The starting design was a 79-residue minibinder set against ribonuclease PH from Cyanothece sp., with its third strand lying along a strand of the target.

Target sequence: MGWQRPDGRQSHQLRPISFERGFTRFAAGSVLTRCGQTQVLCNVTVRPGVPKFLEGRGQGWLTAEYRMLPAATPQRQEREMLKLSGRTQEIQRLIGRSLRAALDFDLLGERTLVVDADVLQADAGTRTTAITGSFVALADAIDQLLQAGELQRSPIRNYVAAVSVGLLEGEPFLDLSYQEDVAASVDFNVVMTESLQILELQGTAEGESFSRTQLNQILDVAEVGIRELIAAQKSVLGQ

Starting design: RARRFTLRLGGEEYVTQFVARREGNKLSFTLTVVPASAADEDDFEDDADDDGRTFDSVDDLFDYAARNDEDGFFDDDLR

The two are predicted to dock like this:
């Protein structure tokens, strides 16, 4: 009994995930990432230099930008131009800090990695898909620097992935589709490293609190998803 | 309201922030835990209260924050 998932998934089951690497020609890493019907193009560009607050310290940086195509949703949304919505700013900051936690910036040297996450199609989980896919693009950009002799060893210190978990009829369900996201009473976004260390936990509830038991169940379900996502990242990267 | 804590994992110190908000019928929280090298000052609230406590696990940090949840985000059974 309980919530019956519209697509027939079990409670601990991710939507199908895929990473199409080398997607565009110019970015140092370019990955079209699919999670079910959600599609995010993740590009990583290498820029010489670092922001002023880091100049002369011999270390690197990483920044992220996040946009959604106007036609990424069933009803067209206006393209964001110079003035970004709070949601867009929040998401791109989340992507940035999540991916920075994957890097040793002393090993990167005075370079900035610029992540561009462009949502082509939204079906919930755009921010978690963007983080998970951008890590693969990041790894490809790093490998390019290593192969060119521009780095001595990899600055990647951790794999990082992200997943959502929601409560539907009081039970936790992994990786909500849009239909499920609308129906969920509580929604969580979880960012973890390969060792399952939490980097970010975001929770939202409408009209109700939830118990510690439910929180622990959510985290247990998230860990299942994170392990599978990181295994998928390692698989496509030949690790 | 934003609260900051110290977290040590494997001998490394982390910049952490817990933010909980109630906006009408919507409750939200964010727990951010990043190495100092990954922190951007724009990611954190300027007026966060420094709680001064040190934790050795994220679970213990979250348990403390949940027990002191004055905004009612968690039910009373967590206290």
């Amino acid at each position: 009994m309980g919530w019956q998932r519209p697509d027939g998934r079990q409670s601990h089951q991710l939507r199908p995930i895929s990473f199409e690497r080398g997607f565009t020609r110019f970015a140092a890493g370019s990955v079209l990432t699919r999670c079910g019907q959600t599609q995010v193009l993740c590009n990583v560009t290498v820029r010489p230099g670092v922001p002023k607050f880091l100049e002369g310290r011999g270390q690197g940086w990483l920044t992220a930008e996040y946009r959604m195509l106007p036609a990424a949703t069933p009803q067209r949304q206006e393209r964001e131009m110079l003035k970004l919505s709070g949601r867009t700013q929040e998401i791109q900051r989340l992507i940035g800090r999540s991916l920075r936690a994957a890097l040793d910036f002393d090993l990167l040297g005075e370079r900035t990695l610029v992540v561009d996450a462009d949502v082509l199609q939204a079906d919930a989980g755009t921010r978690t898909t963007a983080i998970t896919g951008s890590f693969v693009a990041l790894a490809d950009a790093i490998d390019q620097l290593l192969q060119a002799g521009e780095l001595q060893r990899s600055p990647i210190r951790n794999y990082v992935a992200a997943v959502s978990v929601g409560l539907l009829e009081g039970e936790p369900f992994l990786d909500l589709s849009y239909q499920e996201d609308v129906a969920a009473s509580v929604d969580f976004n979880v960012v973890m490293t390969e060792s399952l260390q939490i980097l970010e936990l975001q929770g939202t509830a409408e009209g109700e609190s939830f118990s510690r038991t439910q929180l622990n169940q959510i985290l247990d379900v998230a860990e299942v998803g994170i392990r599978e996502l990181i295994a998928a990242q390692k698989s496509v990267l030949g690790q | 309201r934003a609260r900051r804590f110290t977290l040590r994992l494997g001998g490394e110190e982390y910049v952490t922030q817990f933010v909980a908000r109630r906006e009408g019928n919507k409750l939200s929280f964010t727990l951010t835990v990043v190495p100092a090298s990954a922190a951007d000052e724009d990611d954190f609230e300027d007026d966060a209260d420094d709680d001064g406590r040190t934790f050795d696990s994220v679970d213990d940090l979250f348990d403390y924050a949940a027990r002191n949840d004055e905004d009612g985000f968690f039910d009373d059974d967590l206290r």

Binder residues Asn25, Leu27, Phe29, Leu31 and Val33 made backbone hydrogen bonds along the target's Leu199 to Gly207 stretch. The binder's next loop reached target Arg97 and Arg100, while its helix and tail sat around target Phe210, Arg212 and Leu215.

Every variant's structure and change in binding was computed, not measured. Each trial edited the best binder so far, called the template, and edits were carried forward only if the variant outranked it.

Trial 1 was p.Ala38Ser + p.Phe73Leu. Ala38 had touched target Arg100 and Ala101, and Phe73 target Phe210. As far as predicted binding went, the pair was neutral. Ser38 kept the backbone hydrogen bond to target Arg100 and reached target Phe105, while Leu73 traded packing for a backbone bond with target Phe210. Gains and losses may have balanced.

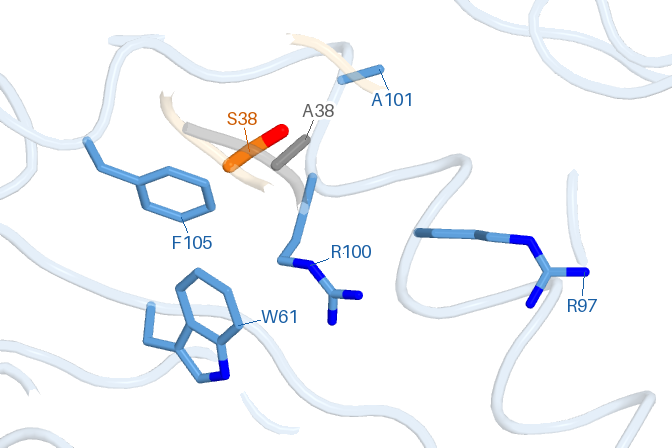
The p.Ala38Ser edit near target Arg100, Ala101 and Phe105, with the old side chain gray, the new one orange and target residues blue. These views use one predicted model apiece and draw its polar contacts as dashes; the text goes by what most predictions agree on, which may be fewer bonds.

Trial 2 combined p.Leu31Lys + p.Pro35Asn + p.Leu78Glu. Leu31 had paired with the backbone of target Leu201, Pro35 had rested on target Ala101, and Leu78 on target Arg212. Here the edits lowered predicted binding sharply. The binder could no longer be placed reliably. Making nonpolar positions polar probably disrupted packing, though no single edit could be blamed.

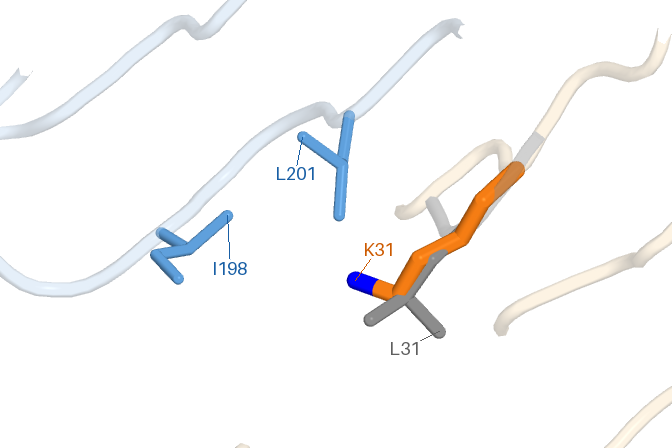
The p.Leu31Lys edit beside target Ile198 and Leu201.

Trial 3, p.Leu9Asn, replaced a first-strand leucine lying against target Gln197. If this edit were made, binding would probably be untouched. Asn9 hydrogen-bonded to the same glutamine, whose amide apparently suited a polar neighbour about as well.

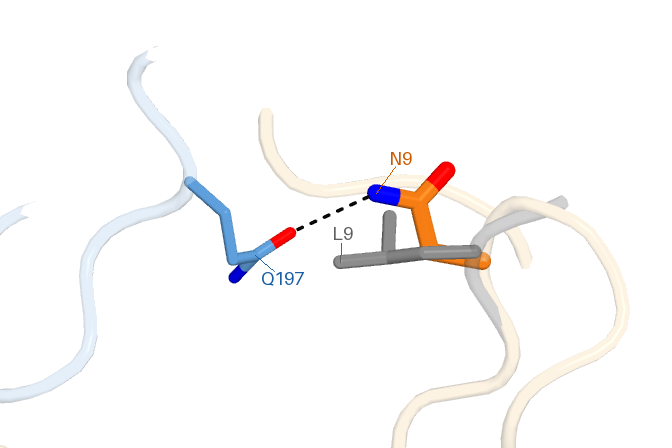
The p.Leu9Asn edit beside target Gln197.

Trial 4 put p.Thr32Val + p.Val34Gly in the third strand. Thr32 had hydrogen-bonded to target Glu200, and Val34 had grazed target Arg97 and Leu199. As modelled, the pair appeared to impair binding severely. Val32 touched target Arg97 and Glu200 but lacked the hydroxyl for that bond, and flexible glycine may have loosened the strand.

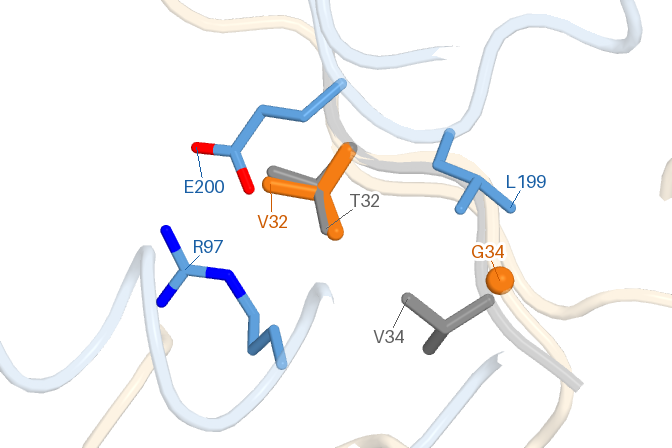
The p.Thr32Val + p.Val34Gly edits with target Arg97, Leu199 and Glu200.

Trial 5 was p.Thr30His + p.Asp43Gln. Thr30 had only skimmed the target strand, whereas Asp43 had formed salt bridges with target Arg97 and Arg100. The variant's predicted affinity sank below the template's. His30 gained a hydrogen bond to target Glu200 and Gln43 made one to target Arg100, perhaps too little to replace the lost charge pairing.

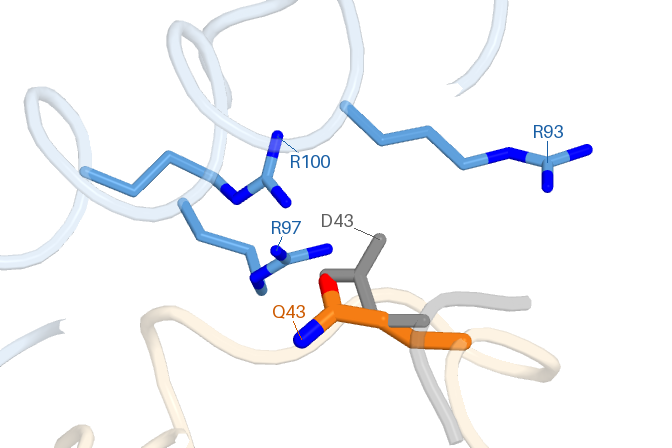
The p.Asp43Gln edit among target Arg93, Arg97 and Arg100.

Trial 6 paired p.Glu12Leu + p.Val34Glu. Second-strand Glu12 had formed a salt bridge with target Arg157, while Val34 had made only light contact. For binding the target, the pair was predicted to be detrimental. Leu12 made no lasting contact, and Glu34 bridged to target Arg100. Losing either the original bridge or a strand-favoring valine could have outweighed that gain.

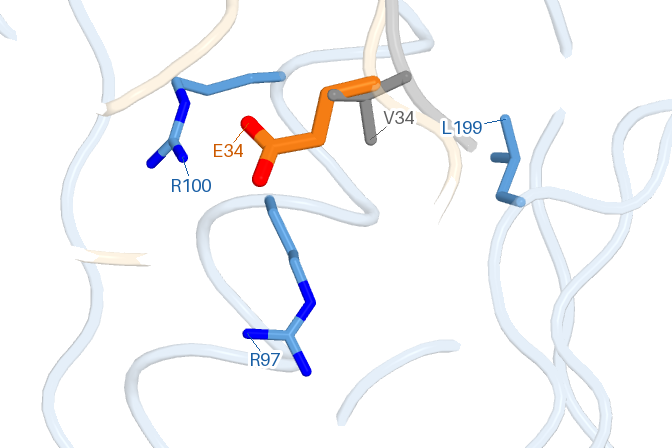
The p.Val34Glu edit with target Arg97, Arg100 and Leu199.

Trial 7 was p.Lys26Arg + p.Ala38Val + p.Asp40His. Lys26 had touched target Thr204, Ala38 target Arg100 and Ala101, and Asp40 target Trp61. Here computed binding held steady. The new side chains added target Glu206, Phe105 and Phe53, respectively. That packing may have been offset by the loss of the backbone bond from binder position 38 and of Asp43's bridge to target Arg97.

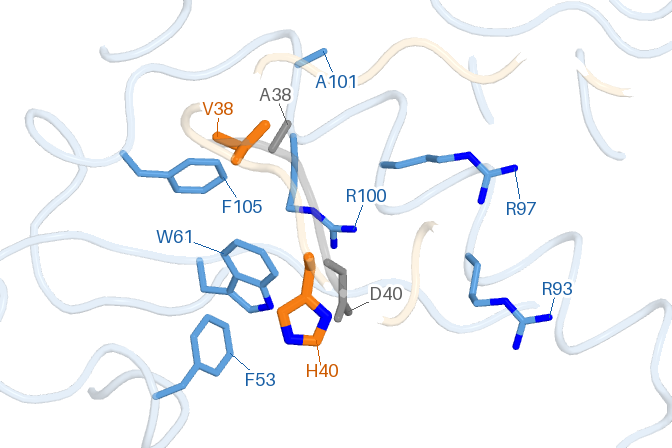
The p.Ala38Val + p.Asp40His edits near target Phe53, Trp61, Arg100 and Phe105.

Trial 8, p.Thr30Lys + p.Leu31Lys, altered the middle of the third strand, where Thr30 had made glancing contacts and Leu31 had paired with target Leu201. If these edits were made, binding would be expected to suffer badly. No dependable binding arrangement emerged. Trial 2 shared p.Leu31Lys, which cast suspicion on a charge at that position, although the edit was never tested alone.

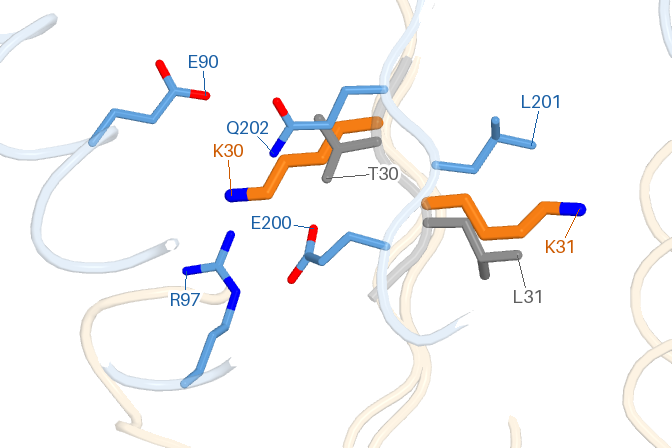
The p.Thr30Lys + p.Leu31Lys edits with target Glu200, Leu201 and Gln202.

Trial 9, p.Asp42Tyr, changed a loop residue that had just brushed target Arg93. In the model, it appeared to impair binding. Tyr42 made equally faint contact, so its own interactions did not explain the result, though neighbouring binder Asp43 lost its bridge to target Arg97.

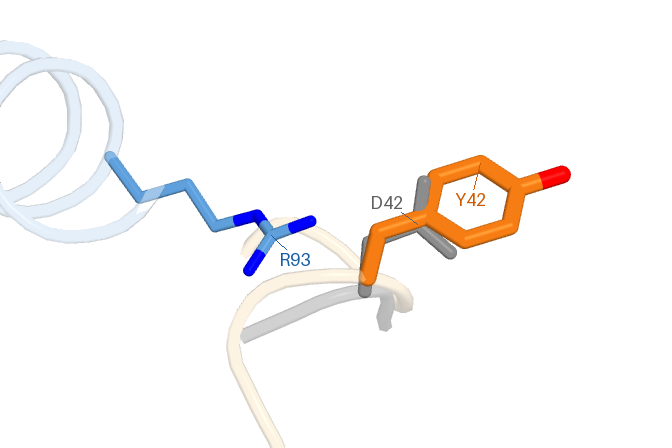
The p.Asp42Tyr edit beside target Arg93.

Trial 10 combined p.Tyr14Lys + p.Val33Met + p.Ala39Ile. Tyr14 had leaned on and hydrogen-bonded to target Gln197, Val33 had paired with target Leu199, and Ala39 had grazed target Trp61. Predicted affinity fell below the template's. Lys14 kept the hydrogen bond without the packing, Met33 shifted its side chain onto target Ile198, and Ile39 stayed peripheral. Binder Glu12 also lost its salt bridge, which may have contributed.

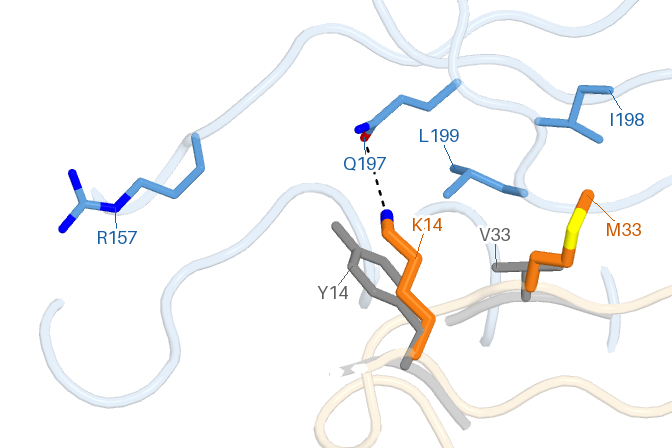
The p.Tyr14Lys + p.Val33Met edits with target Arg157, Gln197, Ile198 and Leu199.

Trial 11, p.Phe62Lys, replaced a helix residue resting on target Leu201 and Leu215. As far as modelled binding went, it was detrimental. Lys62 turned to target Asn216 and Leu219 instead, suggesting that the leucine patch preferred a nonpolar partner.

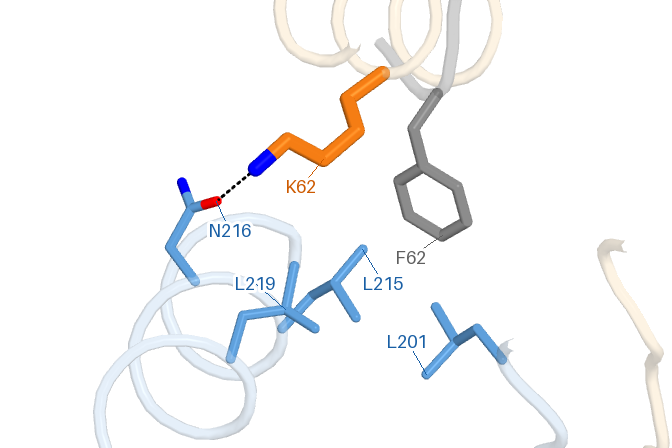
The p.Phe62Lys edit among target Leu201, Leu215, Asn216 and Leu219.

Trial 12, p.Leu78Phe, changed a tail residue lying against target Arg212. Here the edit raised predicted binding slightly, and the variant became the template. Phe78 spanned target Phe210, Ser211, Arg212 and Leu215, so the larger ring probably covered this partly hydrophobic surface more fully.

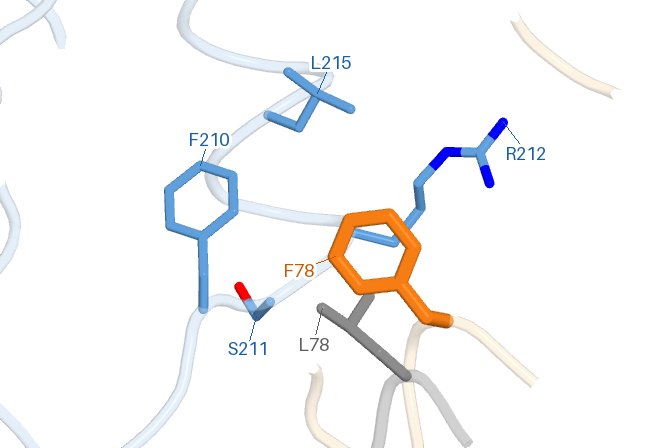
The p.Leu78Phe edit with target Phe210, Ser211, Arg212 and Leu215.

Trial 13 was p.Lys26Arg + p.Phe62Leu. In this template, Lys26 had touched target Glu206, and Phe62 target Leu201 and Leu215. If both edits were made, binding would be expected to improve slightly, and both were carried forward. Arg26 formed a salt bridge with target Glu206, while Leu62 kept nonpolar contact with target Leu215. The bridge plausibly helped, but neither edit was isolated.

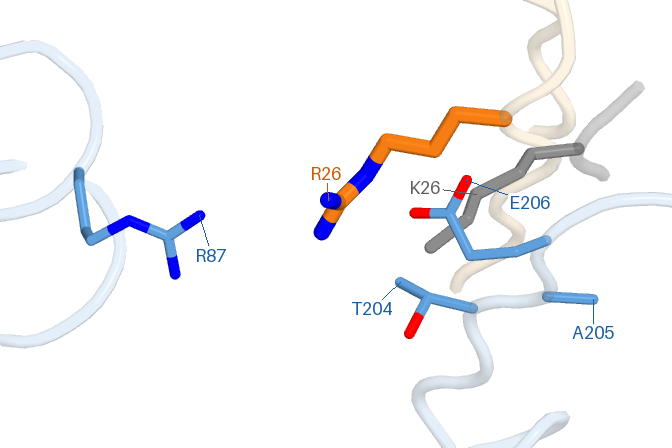
The p.Lys26Arg edit near target Thr204, Ala205 and Glu206.

Trial 14 paired p.Asp42Ser + p.Asp63Gly. Asp42 had skimmed target Arg93, and Asp63, in the helix, had formed a salt bridge with target Arg212. The modelled pair appeared to leave binding unaffected. Ser42 remained marginal and Gly63 lost touch with the target, suggesting that this bridge contributed little.

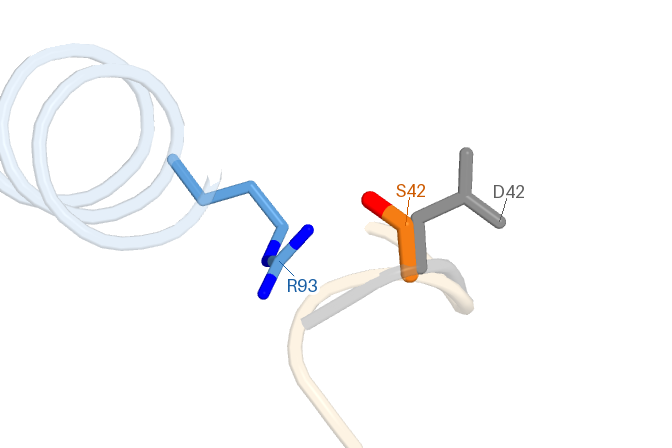
The p.Asp42Ser edit beside target Arg93.

Trial 15 was p.Leu27Ile + p.Phe29Asn. These strand residues had paired with target Ala205 and Gly203, and Phe29 had also nestled against target Phe188 and Leu201. The variant's computed affinity sank far below the template's. The backbone bonds survived, but the ring's packing vanished. That loss seemed a likelier cause than the conservative isoleucine swap, though the two were not separated.

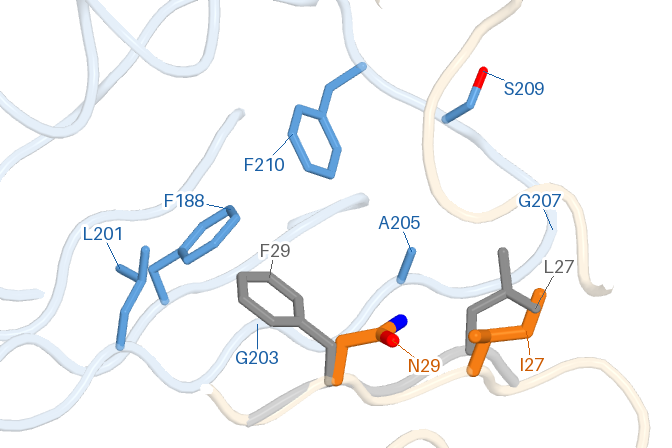
The p.Leu27Ile + p.Phe29Asn edits with target Phe188, Leu201, Gly203 and Ala205.

Trial 16 combined p.Val33Ile + p.Asp40Ser + p.Asp77Arg. Val33 had touched target Leu199 and Asp40 target Trp61, while Asp77 had no regular partner. For predicted binding, the set was neutral. Ile33 added target Ile198, Ser40 stayed on the tryptophan and Arg77 remained free, so the interface probably changed too little to matter.

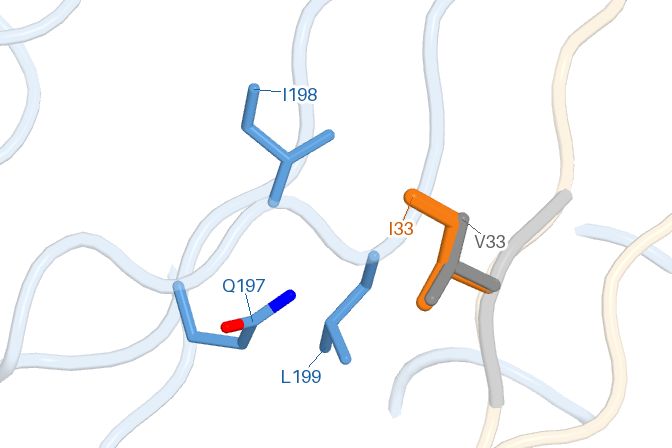
The p.Val33Ile edit beside target Gln197, Ile198 and Leu199.

Trial 17, p.Val58Phe, enlarged a helix residue touching target Ile198. Here the edit kept predicted binding steady. Phe58 met the same isoleucine, apparently exchanging one adequate nonpolar contact for another.

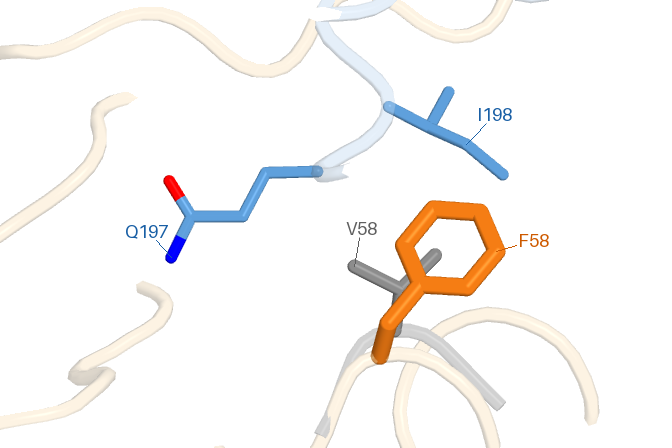
The p.Val58Phe edit near target Gln197 and Ile198.

Trial 18, p.Leu27Met, changed the strand residue paired with target Ala205. If it were made, binding would be expected to stay the same. Met27 reached target Glu208 and kept the backbone bond, which probably mattered more than the choice of nonpolar side chain.

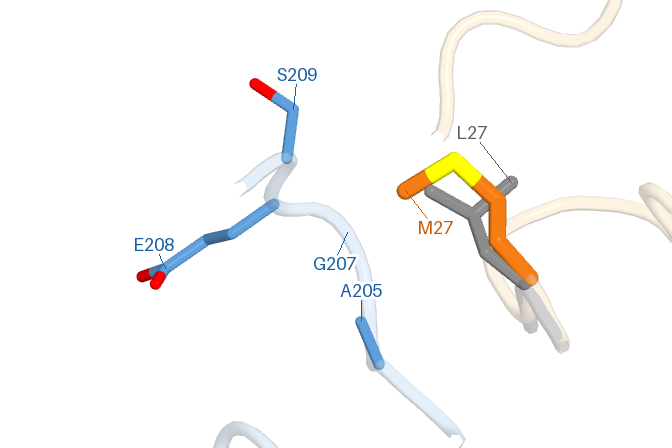
The p.Leu27Met edit with target Ala205, Gly207, Glu208 and Ser209.

Trial 19 was p.Ala20Ser + p.Val58Phe + p.Phe73Val. Second-strand Ala20 had no lasting target contact, Val58 had touched target Ile198, and Phe73 had covered target Gly203 to Ala205 and Phe210. As modelled, the set appeared to enhance binding, and it joined the template. Ser20 stayed off the interface, Phe58 remained on target Ile198, and Val73 kept its packing and backbone bond only at target Phe210. Binder Phe29 now reached that ring too, perhaps because valine left room. Since p.Val58Phe alone had been neutral, the gain probably required at least one of the other edits.

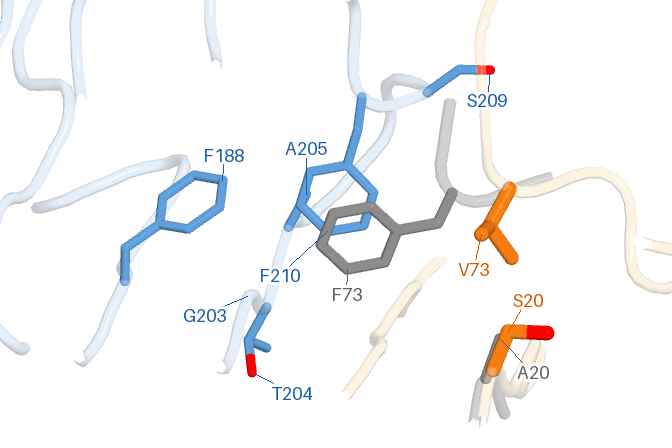
The p.Ala20Ser + p.Phe73Val edits with target Gly203, Thr204, Ala205 and Phe210.

The best design overall carried p.Ala20Ser + p.Lys26Arg + p.Val58Phe + p.Phe62Leu + p.Phe73Val + p.Leu78Phe. Its predicted binding was far better than the starting design's, and its interface was modelled with confidence.

Final design: RARRFTLRLGGEEYVTQFVSRREGNRLSFTLTVVPASAADEDDFEDDADDDGRTFDSFDDLLDYAARNDEDGVFDDDFR

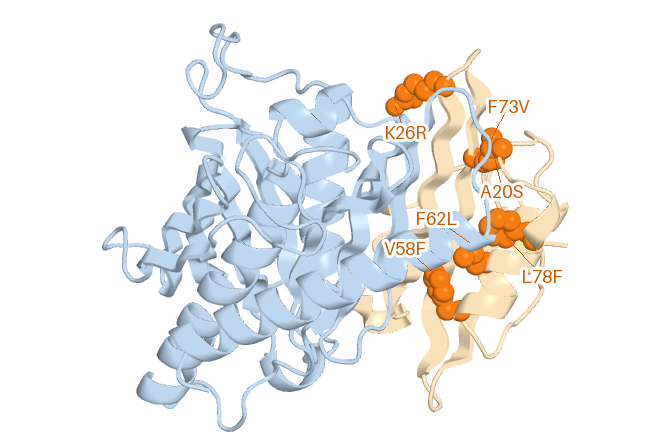
The whole final complex, with the target pale blue, the binder pale orange and side chains that differ from the start as orange spheres.

The predictions favored a binder strand paired along target Leu199 to Gly207, with an aromatic ring at binder position 29 against target Phe188, Leu201 and Phe210. They also favored keeping nonpolar Leu31, strand-forming Val34 and the Thr32 hydroxyl facing target Glu200. The largest losses all involved this strand and came from combined edits, arguing against lysine at 31, a small polar residue at 29, or valine at 32 together with glycine at 34.

Around the strand, the predictions favored a nonpolar residue over lysine at binder position 62, and a large aromatic at 78, both against target Leu215. Valine sufficed at 73, and tyrosine at 42 was best avoided. Less directly, they supported acidic side chains at binder positions 12 and 43, facing the target's arginines, and arginine at 26 near target Glu206. Binder positions 9, 38, 40, 58, 63 and 77 tolerated the substitutions tried.